Reshaping a nanobody against an integrase-like protein

The surface this nanobody covered was mostly helical, with a cluster of charged side chains next to a stretch of aromatic and aliphatic ones. It belonged to an integrase-like protein from Serpentinicella alkaliphila, and the sequence here may be just one domain.

Target: MSQLLEKMKMDLTLNEYSPNTQKTYLDNVSHLSKHFAKPPGLLTEDDIRDYLFHSITVRKLSSSFVNTAYSAIKFFFETTLGRDWNM

Starting nanobody: QVQLQESGGGLVAAGGSLRLSCAASGNTSSIAVVGWYRQAPGKERELVASITSGGRTKYADSVKGRFTISRDNAKNTVYLAMASLKPEDTAVYYCAALAFVPDAGSGGDLTVKYYWGQGTQVTVSS

The predicted pose of the binder on its target:
Amino acid sequence: MSQLLEKMKMDLTLNEYSPNTQKTYLDNVSHLSKHFAKPPGLLTEDDIRDYLFHSITVRKLSSSFVNTAYSAIKFFFETTLGRDWNM
Amino acid sequence: QVQLQESGGGLVAAGGSLRLSCAASGNTSSIAVVGWYRQAPGKERELVASITSGGRTKYADSVKGRFTISRDNAKNTVYLAMASLKPEDTAVYYCAALAFVPDAGSGGDLTVKYYWGQGTQVTVSS
């Protein structure tokens, strides 16, 4: 697990997310990083828009699944990276 | 709510050109990505091109260099300019949009919504 994903796990614990939610969120950000073959800290808002569009349209994932992915990515950028979230 | 309406389809000879339009109405400021898909008879639907609200474009390999996606924000319309058309481009073309809309049940946080148009037929004759 990368240093950023370890920090994200710590942030999730400190914000009192359940272990199941922590796993789901970490899995989504890990998949995001693997999708682009680069660290998630280097991704832009357009990368995230493309990723979510691909998730619905190519991977055929449910609306519920994609909303969970959106929440996980939002947490990572806002809380772990400390960035403004501009979607 | 976002509504999408495609137009500009029709019959064209091989080597010809068409421009498809996807006009968006409703909560258009929430739209993050617009894409064009096509589905030929007996084939799976495939992504042809997409454009993000930040202006990033993507194309399927089969249309690169021939198709151009663009956006006119003043008209809330996304275009697909199709050139050098081939019989294998014959399909129903669909516009789709991904939007981030406020969800009252989550305190105004954004949720992801996805919308499809009705489709427009493109037929390329040899």
């Amino acid at each position: 697990m990368s240093q950023l994903l370890e920090k994200m796990k710590m942030d999730l614990t400190l914000n009192e997310y359940s272990p199941n939610t922590q796993k789901t969120y970490l899995d989504n950000v890990s998949h995001l990083s693997k999708h682009f073959a680069k660290p998630p800290g280097l991704l832009t808002e357009d990368d995230i828009r493309d990723y979510l569009f691909h998730s619905i349209t190519v991977r055929k994932l449910s609306s519920s699944f994609v909303n969970t992915a959106y929440s996980a990515i939002k947490f990572f950028f806002e809380t772990t990276l400390g960035r403004d979230w501009n979607m | 709510q976002v509504q999408l309406q495609e137009s500009g389809g029709g019959l064209v000879a091989a080597g010809g050109s068409l421009r498809l339009s996807c006009a968006a109405s409703g909560n258009t400021s929430s739209i993050a990505v617009v894409g064009w898909y096509r589905q030929a008879p007996g084939k799976e639907r495939e992504l042809v091109a997409s454009i993000t609200s930040g202006g990033r474009t993507k194309y399927a390999d089969s249309v690169k260099g021939r198709f151009t996606i663009s956006r006119d924000n003043a008209k809330n319309t996304v275009y697909l300019a199709m050139a050098s058309l081939k019989p294998e481009d014959t399909a129903v073309y669909y516009c789709a949009a991904l939007a981030f809309v406020p969800d009252a049940g989550s305190g105004g946080d954004l949720t992801v919504k996805y919308y499809w148009g009705q489709g427009t037929q493109v037929t390329v004759s040899s």

All structures and binding outcomes below were computed, and none was measured. Residues are numbered sequentially along each chain, without an antibody numbering scheme. Each variant was built from, and compared with, the best design at that point, called the parent.

Variant 1. Leucine went in place of Thr111, a CDR3 residue that only grazed the target's Asn67. Predicted affinity was higher, and this became the parent. Leucine rested more fully against Asn67, and a hydrocarbon side chain may have suited the spot better than one bearing a hydroxyl.

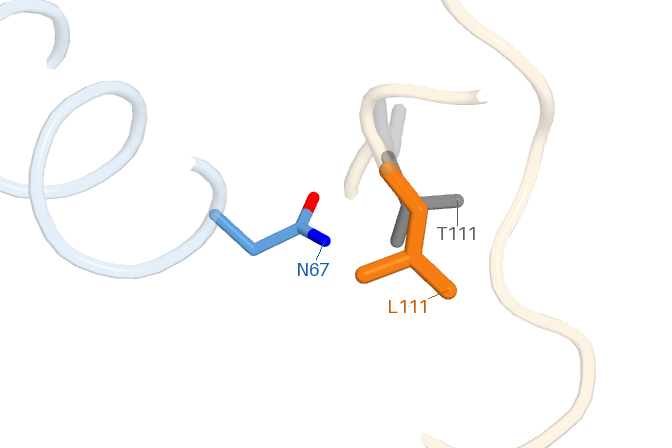
Leucine in place of Thr111 beside Asn67, with the old side chain gray, the new one orange and the target's residues blue. Throughout, dashed lines are the polar contacts of just the one model drawn; only those that persist from model to model count as bonds in the text.

Variant 2. Isoleucine in place of Thr57 changed a CDR2 position with no steady hold on the target. The variant came out ahead in the prediction, and the swap was kept. Isoleucine made no steady contact either, so the contacts did not explain the gain.

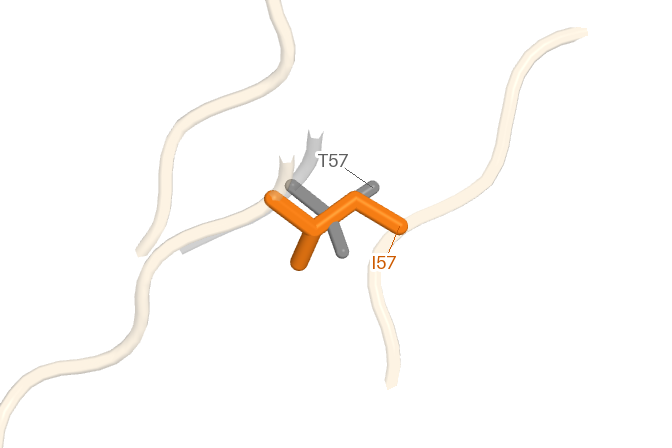
Isoleucine in place of Thr57, with no target residue near enough to draw.

Variant 3. Phenylalanine was tried in place of Leu98 in CDR3, which lay against the target's Leu52, Phe53 and Ile56. It ranked worse and was dropped. The ring touched only Phe53, and although some contacts formed elsewhere, the binder's Tyr37 lost its hydrogen bond to the target's Thr57. A rigid ring probably fitted this patch less well than branched leucine.

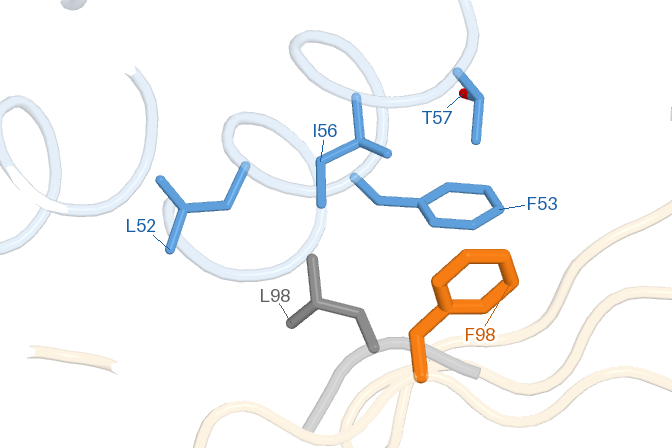
Phenylalanine in place of Leu98, with the target's Leu52, Phe53, Ile56 and Thr57.

Variant 4. Next came isoleucine in place of Phe100, the CDR3 ring that met the target's Leu52, Tyr70 and Met87. This was predicted to bind worse, so the parent stayed. Isoleucine kept Tyr70 and Met87 but lost Leu52, suggesting that it took a large nonpolar side chain to span the patch.

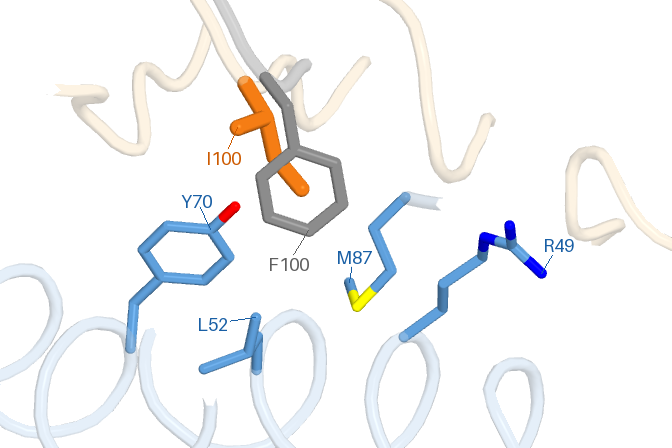
Isoleucine in place of Phe100, with the target's Arg49, Leu52, Tyr70 and Met87.

Variant 5. Isoleucine in place of Thr52 removed a CDR2 side chain that hydrogen-bonded to the target's Asp46 and lay against Asp46 and Arg49. The swap was predicted to be harmless, but was not adopted. Its hydrogen bond vanished, as did those from the binder's Ser53 and Gly54. New contact with the target's Asp50, and a salt bridge from the binder's Asp109 to the target's Lys74, may have compensated.

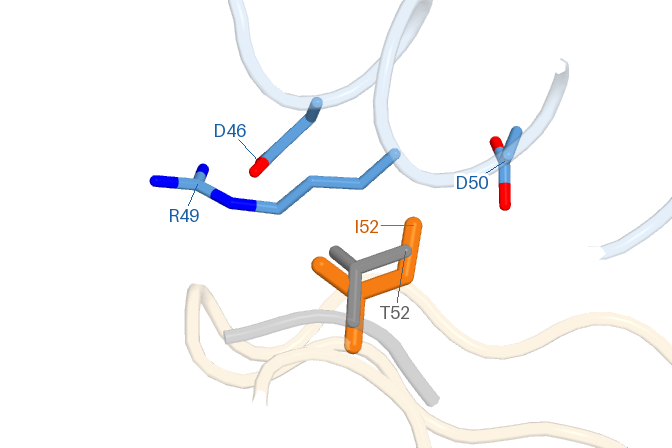
Isoleucine in place of Thr52, with the target's Asp46, Arg49 and Asp50.

Variant 6. This combined arginine in place of Gly55 in CDR2 with glutamate in place of Asp109 and isoleucine in place of Leu111 in CDR3. Gly55 had skimmed the target's Asp46, Leu111 by now only skimmed Asn67, and Asp109 had no steady partner. The set was predicted to be helpful and was carried forward. Arg55 sat near Asp46, Glu109 near the target's Lys74 and Ile111 near Asn67, all loosely. Complementary charges may have contributed, but no single swap could be credited.

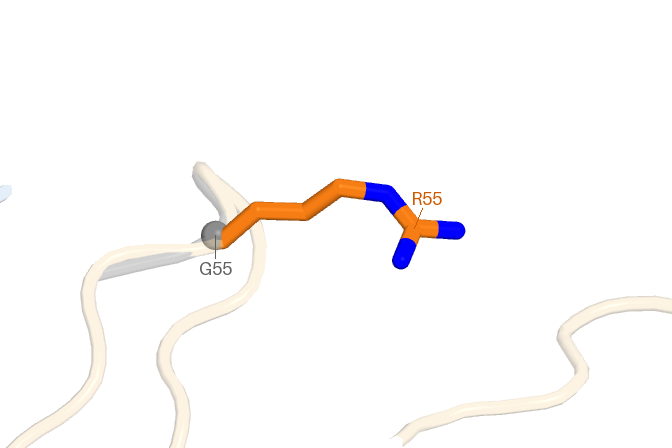
Arginine in place of Gly55, with no target residue close enough to be shown.

Variant 7. Histidine went in place of Phe100, which still bridged the target's Leu52, Tyr70 and Met87. Predicted affinity was far lower, and phenylalanine stayed. Like isoleucine, histidine missed Leu52, and the binder also lost Gly54's hydrogen bond to Asp46 and Leu110's contact with Tyr70. A smaller, polar ring was probably a poor match for these greasy neighbors.

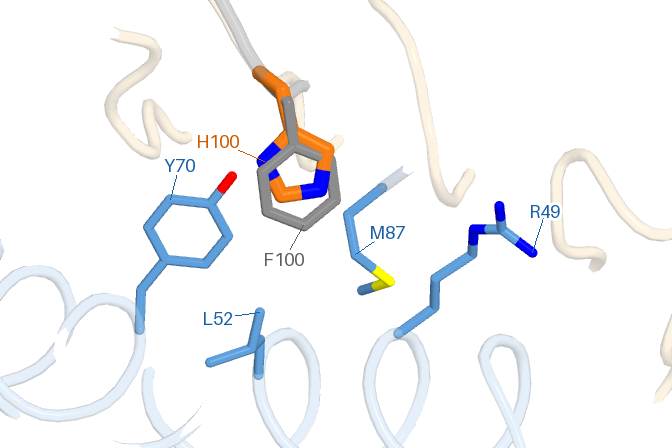
Histidine in place of Phe100, with the target's Arg49, Leu52, Tyr70 and Met87.

Variant 8. Asparagine in place of Lys58 altered a CDR2 residue that formed a salt bridge with the target's Asp50. It ranked better and became the parent. Asparagine hydrogen-bonded to Asp50, while the binder's Leu47 picked up the target's Val58 and its Tyr114 lost Phe53. With the binder's Arg56 already pairing with Asp50, a short neutral partner may have been enough.

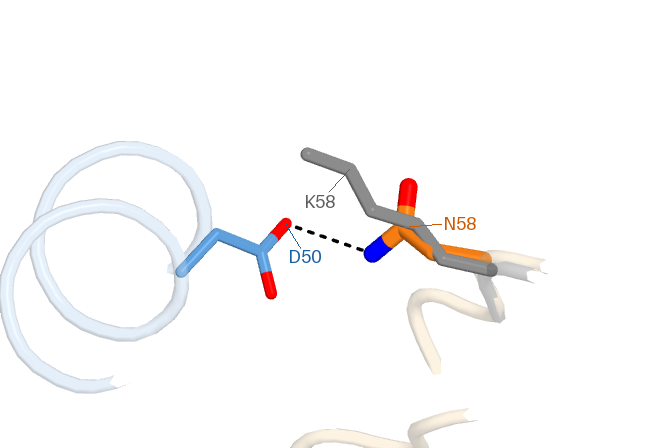
Asparagine in place of Lys58, next to the target's Asp50.

Variant 9. CDR3 received proline in place of Gly107, which had no steady contact, and lysine in place of Leu110, which brushed the target's Tyr70. The pair was predicted to bind better, and both were retained. Lysine reached the target's last residue, Met87, while proline stayed clear of the interface. The added reach, a stiffer loop or both could have been responsible.

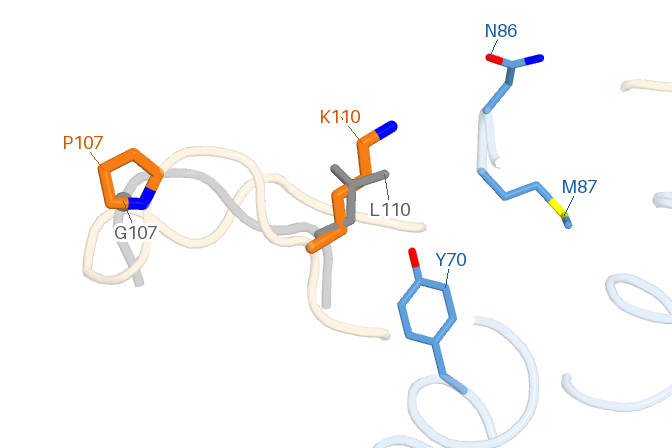
Lysine in place of Leu110 and proline in place of Gly107, with the target's Tyr70, Asn86 and Met87.

Variant 10. Threonine in place of Val33 in CDR1 came with serine in place of Lys110. The valine had touched the target's Arg49 and Phe53, and the lysine Met87. The variant fell behind in the prediction and was discarded. Threonine held only Phe53, and serine lay against Tyr70 instead of Met87. Either loss might have mattered, and a new salt bridge from the binder's Glu109 to Lys74 did not rescue the pair.

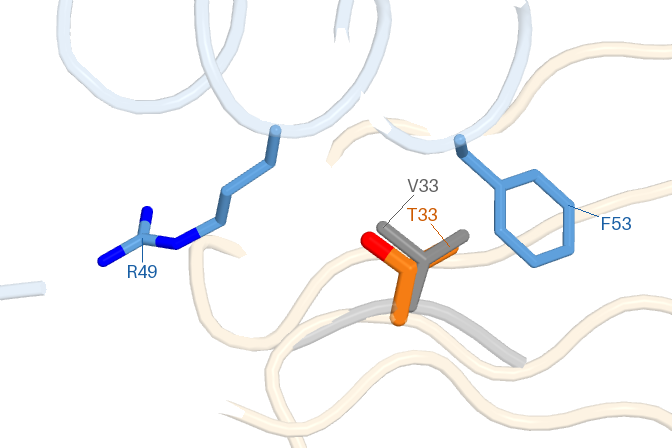
Threonine in place of Val33, with the target's Arg49 and Phe53.

Variant 11. Methionine was put in place of Val112 in CDR3, which nestled among the target's Val66, Asn67 and Tyr70 and hydrogen-bonded to Asn67 through its backbone. The swap was predicted to be harmful and was left out. Methionine kept the backbone bond but traded Tyr70 for the target's Ile56. Compact valine seemed the closer fit beside the tyrosine ring.

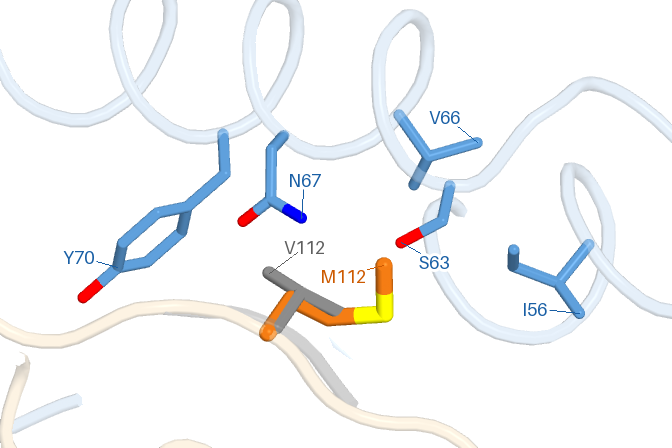
Methionine in place of Val112, with the target's Ile56, Ser63, Val66, Asn67 and Tyr70.

Variant 12. Leucine in place of Gly35 in CDR1 was paired with histidine in place of Ser50 in CDR2. Both old residues faced the target's Phe53, the glycine only glancingly. This ranked far worse, leaving the parent unchanged. No reliable bound arrangement emerged, so there were no contacts to read. The added bulk may have crowded Phe53, though neither swap was tested alone.

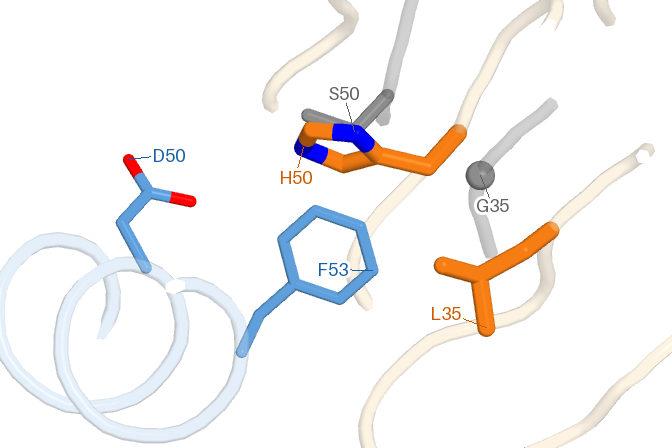
Histidine in place of Ser50 and leucine in place of Gly35, with the target's Asp50 and Phe53.

Variant 13. Alanine in place of Ile111 shortened a side chain that just reached the target's Asn67. Predicted affinity was about the same, and isoleucine remained. Alanine made similarly faint contact, which suggested that bulk mattered little at this edge of the interface.

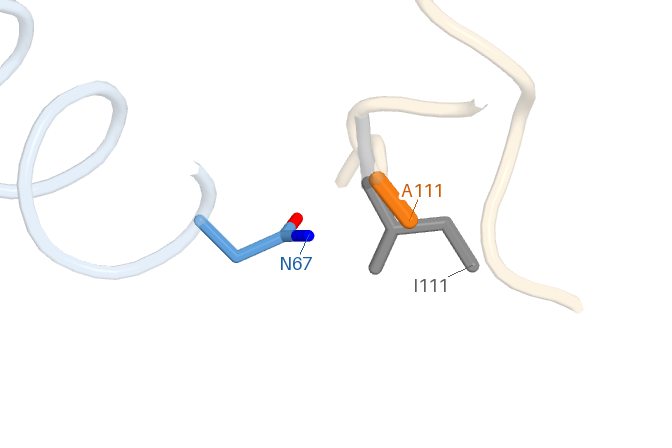
Alanine in place of Ile111, beside the target's Asn67.

Variant 14. Proline went in place of Gly35, at the fringe of the target's Phe53, and alanine in place of Ser53, a CDR2 residue hydrogen-bonded to the target's Arg49. Together they came out ahead in the prediction, giving a new parent. Proline settled against Phe53 as the binder's Ser50 lost that contact, and alanine leaned on Arg49. The binder's Gly54 regained its backbone bond to Asp46, and Lys110 added contact with Tyr70 and a hydrogen bond to the Met87 backbone. Small nonpolar groups may have seated the binder better, but their separate effects were unknown.

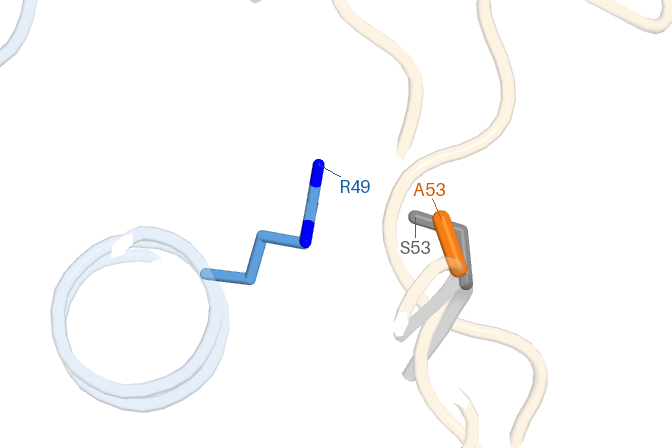
Alanine in place of Ser53, beside the target's Arg49.

Variant 15. Threonine in place of Val33 was tried alone, with the valine still touching the target's Arg49 and Phe53. It ranked level with the parent, which was retained. Threonine, similar in shape, again kept Phe53 and lost Arg49. That pointed to serine at binder position 110 as the likelier problem in variant 10, although the parents differed.

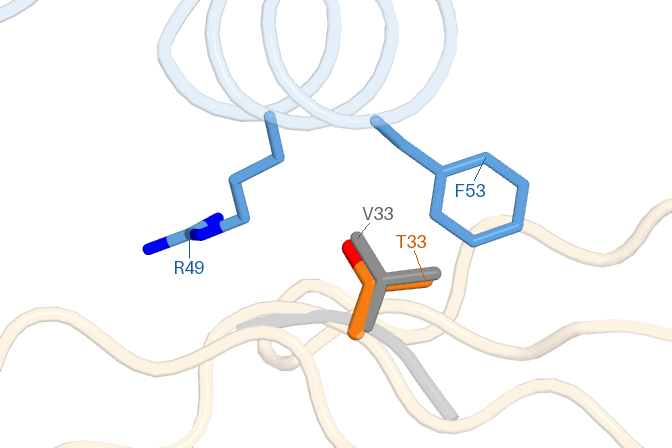
Threonine in place of Val33, shown with the target's Arg49 and Phe53.

Variant 16. This one had proline in place of Ala32 in CDR1, lysine in place of Ala53 and isoleucine in place of Val112. Both alanines had rested on the target's Arg49, and the valine on Val66 and Tyr70, with its backbone bonded to Asn67. It was predicted to bind far worse and was set aside. The complex could not be modelled with confidence. Repulsion between lysine and Arg49, or loop strain from proline, was plausible, but no swap could be singled out.

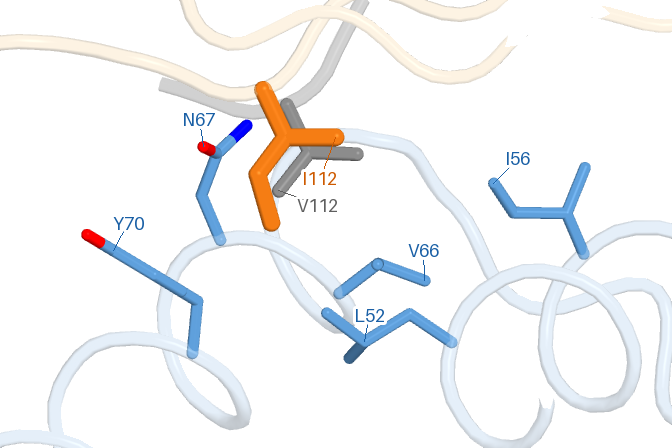
Isoleucine in place of Val112, with the target's Leu52, Ile56, Val66, Asn67 and Tyr70.

Variant 17. Asparagine in place of Gly54, whose backbone hydrogen-bonded to the target's Asp46, accompanied isoleucine in place of Val112, beside Val66, Asn67 and Tyr70. Predicted affinity dropped sharply, and neither was kept. Asparagine lost the bond and only brushed the target's Glu45, Asp46 and Arg49. Isoleucine kept valine's contacts and added the target's Leu52, from which the binder's Leu98 shifted to Ile56. A disturbed CDR2 turn or crowding in CDR3 could each have been the cause.

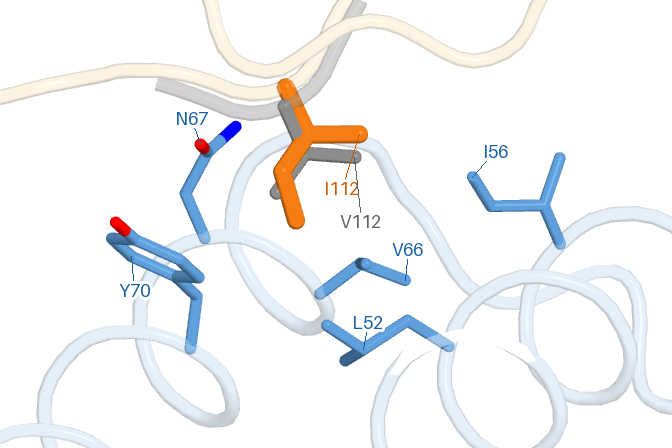
Isoleucine in place of Val112, among the target's Leu52, Ile56, Val66, Asn67 and Tyr70.

Variant 18. Tyrosine went in place of Lys110, which held the target's Tyr70 and Met87, and aspartate in place of Val112, next to Val66, Asn67 and Tyr70. The variant came out far behind in the prediction and was rejected. Its placement on the target was too uncertain to interpret. Burying a charge in valine's nonpolar niche would probably be costly, though losing lysine may also have counted.

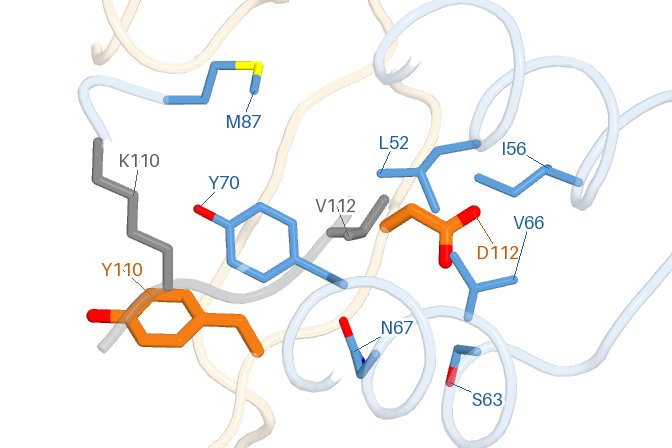
Aspartate in place of Val112 and tyrosine in place of Lys110, laid onto the parent's pose, with the target's Leu52, Ile56, Ser63, Val66, Asn67, Tyr70 and Met87.

The best design overall was variant 14, which was predicted to bind far better than the starting nanobody and had a confidently modelled interface. It carried Pro35, Ala53, Arg55, Ile57, Asn58, Pro107, Glu109, Lys110 and Ile111.

Final nanobody: QVQLQESGGGLVAAGGSLRLSCAASGNTSSIAVVPWYRQAPGKERELVASITAGRRINYADSVKGRFTISRDNAKNTVYLAMASLKPEDTAVYYCAALAFVPDAGSPGEKIVKYYWGQGTQVTVSS

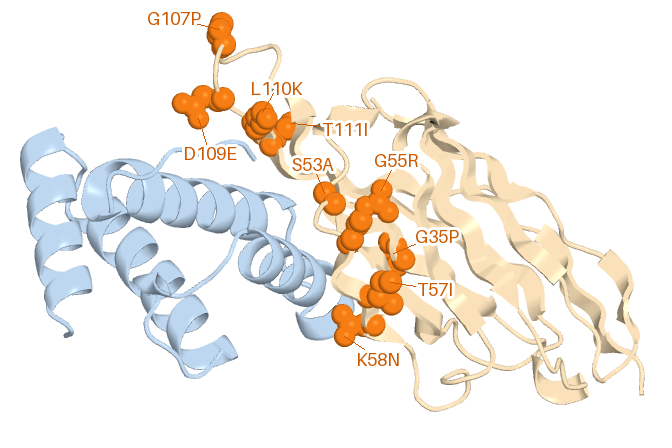
The whole final complex, with the target pale blue, the binder pale orange and side chains that differ from the start as orange spheres.

On the target's nonpolar stretch, the predictions favored closely fitted hydrophobic side chains. The clearest cases were the binder's Phe100 across Leu52, Tyr70 and Met87, its Leu98 against Leu52 and Phe53, and its Val112 against Val66 and Tyr70, with a backbone bond to Asn67. Every single swap at those positions ranked worse. The binder's Val33, Pro35, Leu47 and Tyr114 also covered the target's Phe53, and its long Lys110 reached the Met87 backbone.

At the charged cluster, the favored design kept the binder's Arg56 paired with the target's Asp47 and Asp50 and bonded to Thr44, with Thr52 and Gly54 bonded to Asp46 and small alanines beside Arg49. Not every polar contact was needed: asparagine ranked above lysine at binder position 58, and isoleucine was tolerated at 52. Positions 33 and 111 also allowed some freedom.

The predictions argued against a smaller or polar residue at binder position 100, an aromatic ring at 98 and a longer chain at 112. Less certainly, since these swaps came only in combinations, they also counselled against heavy bulk at 35 and 50, proline at 32, positive charge facing the target's Arg49, replacing Gly54 and putting an acid at 112.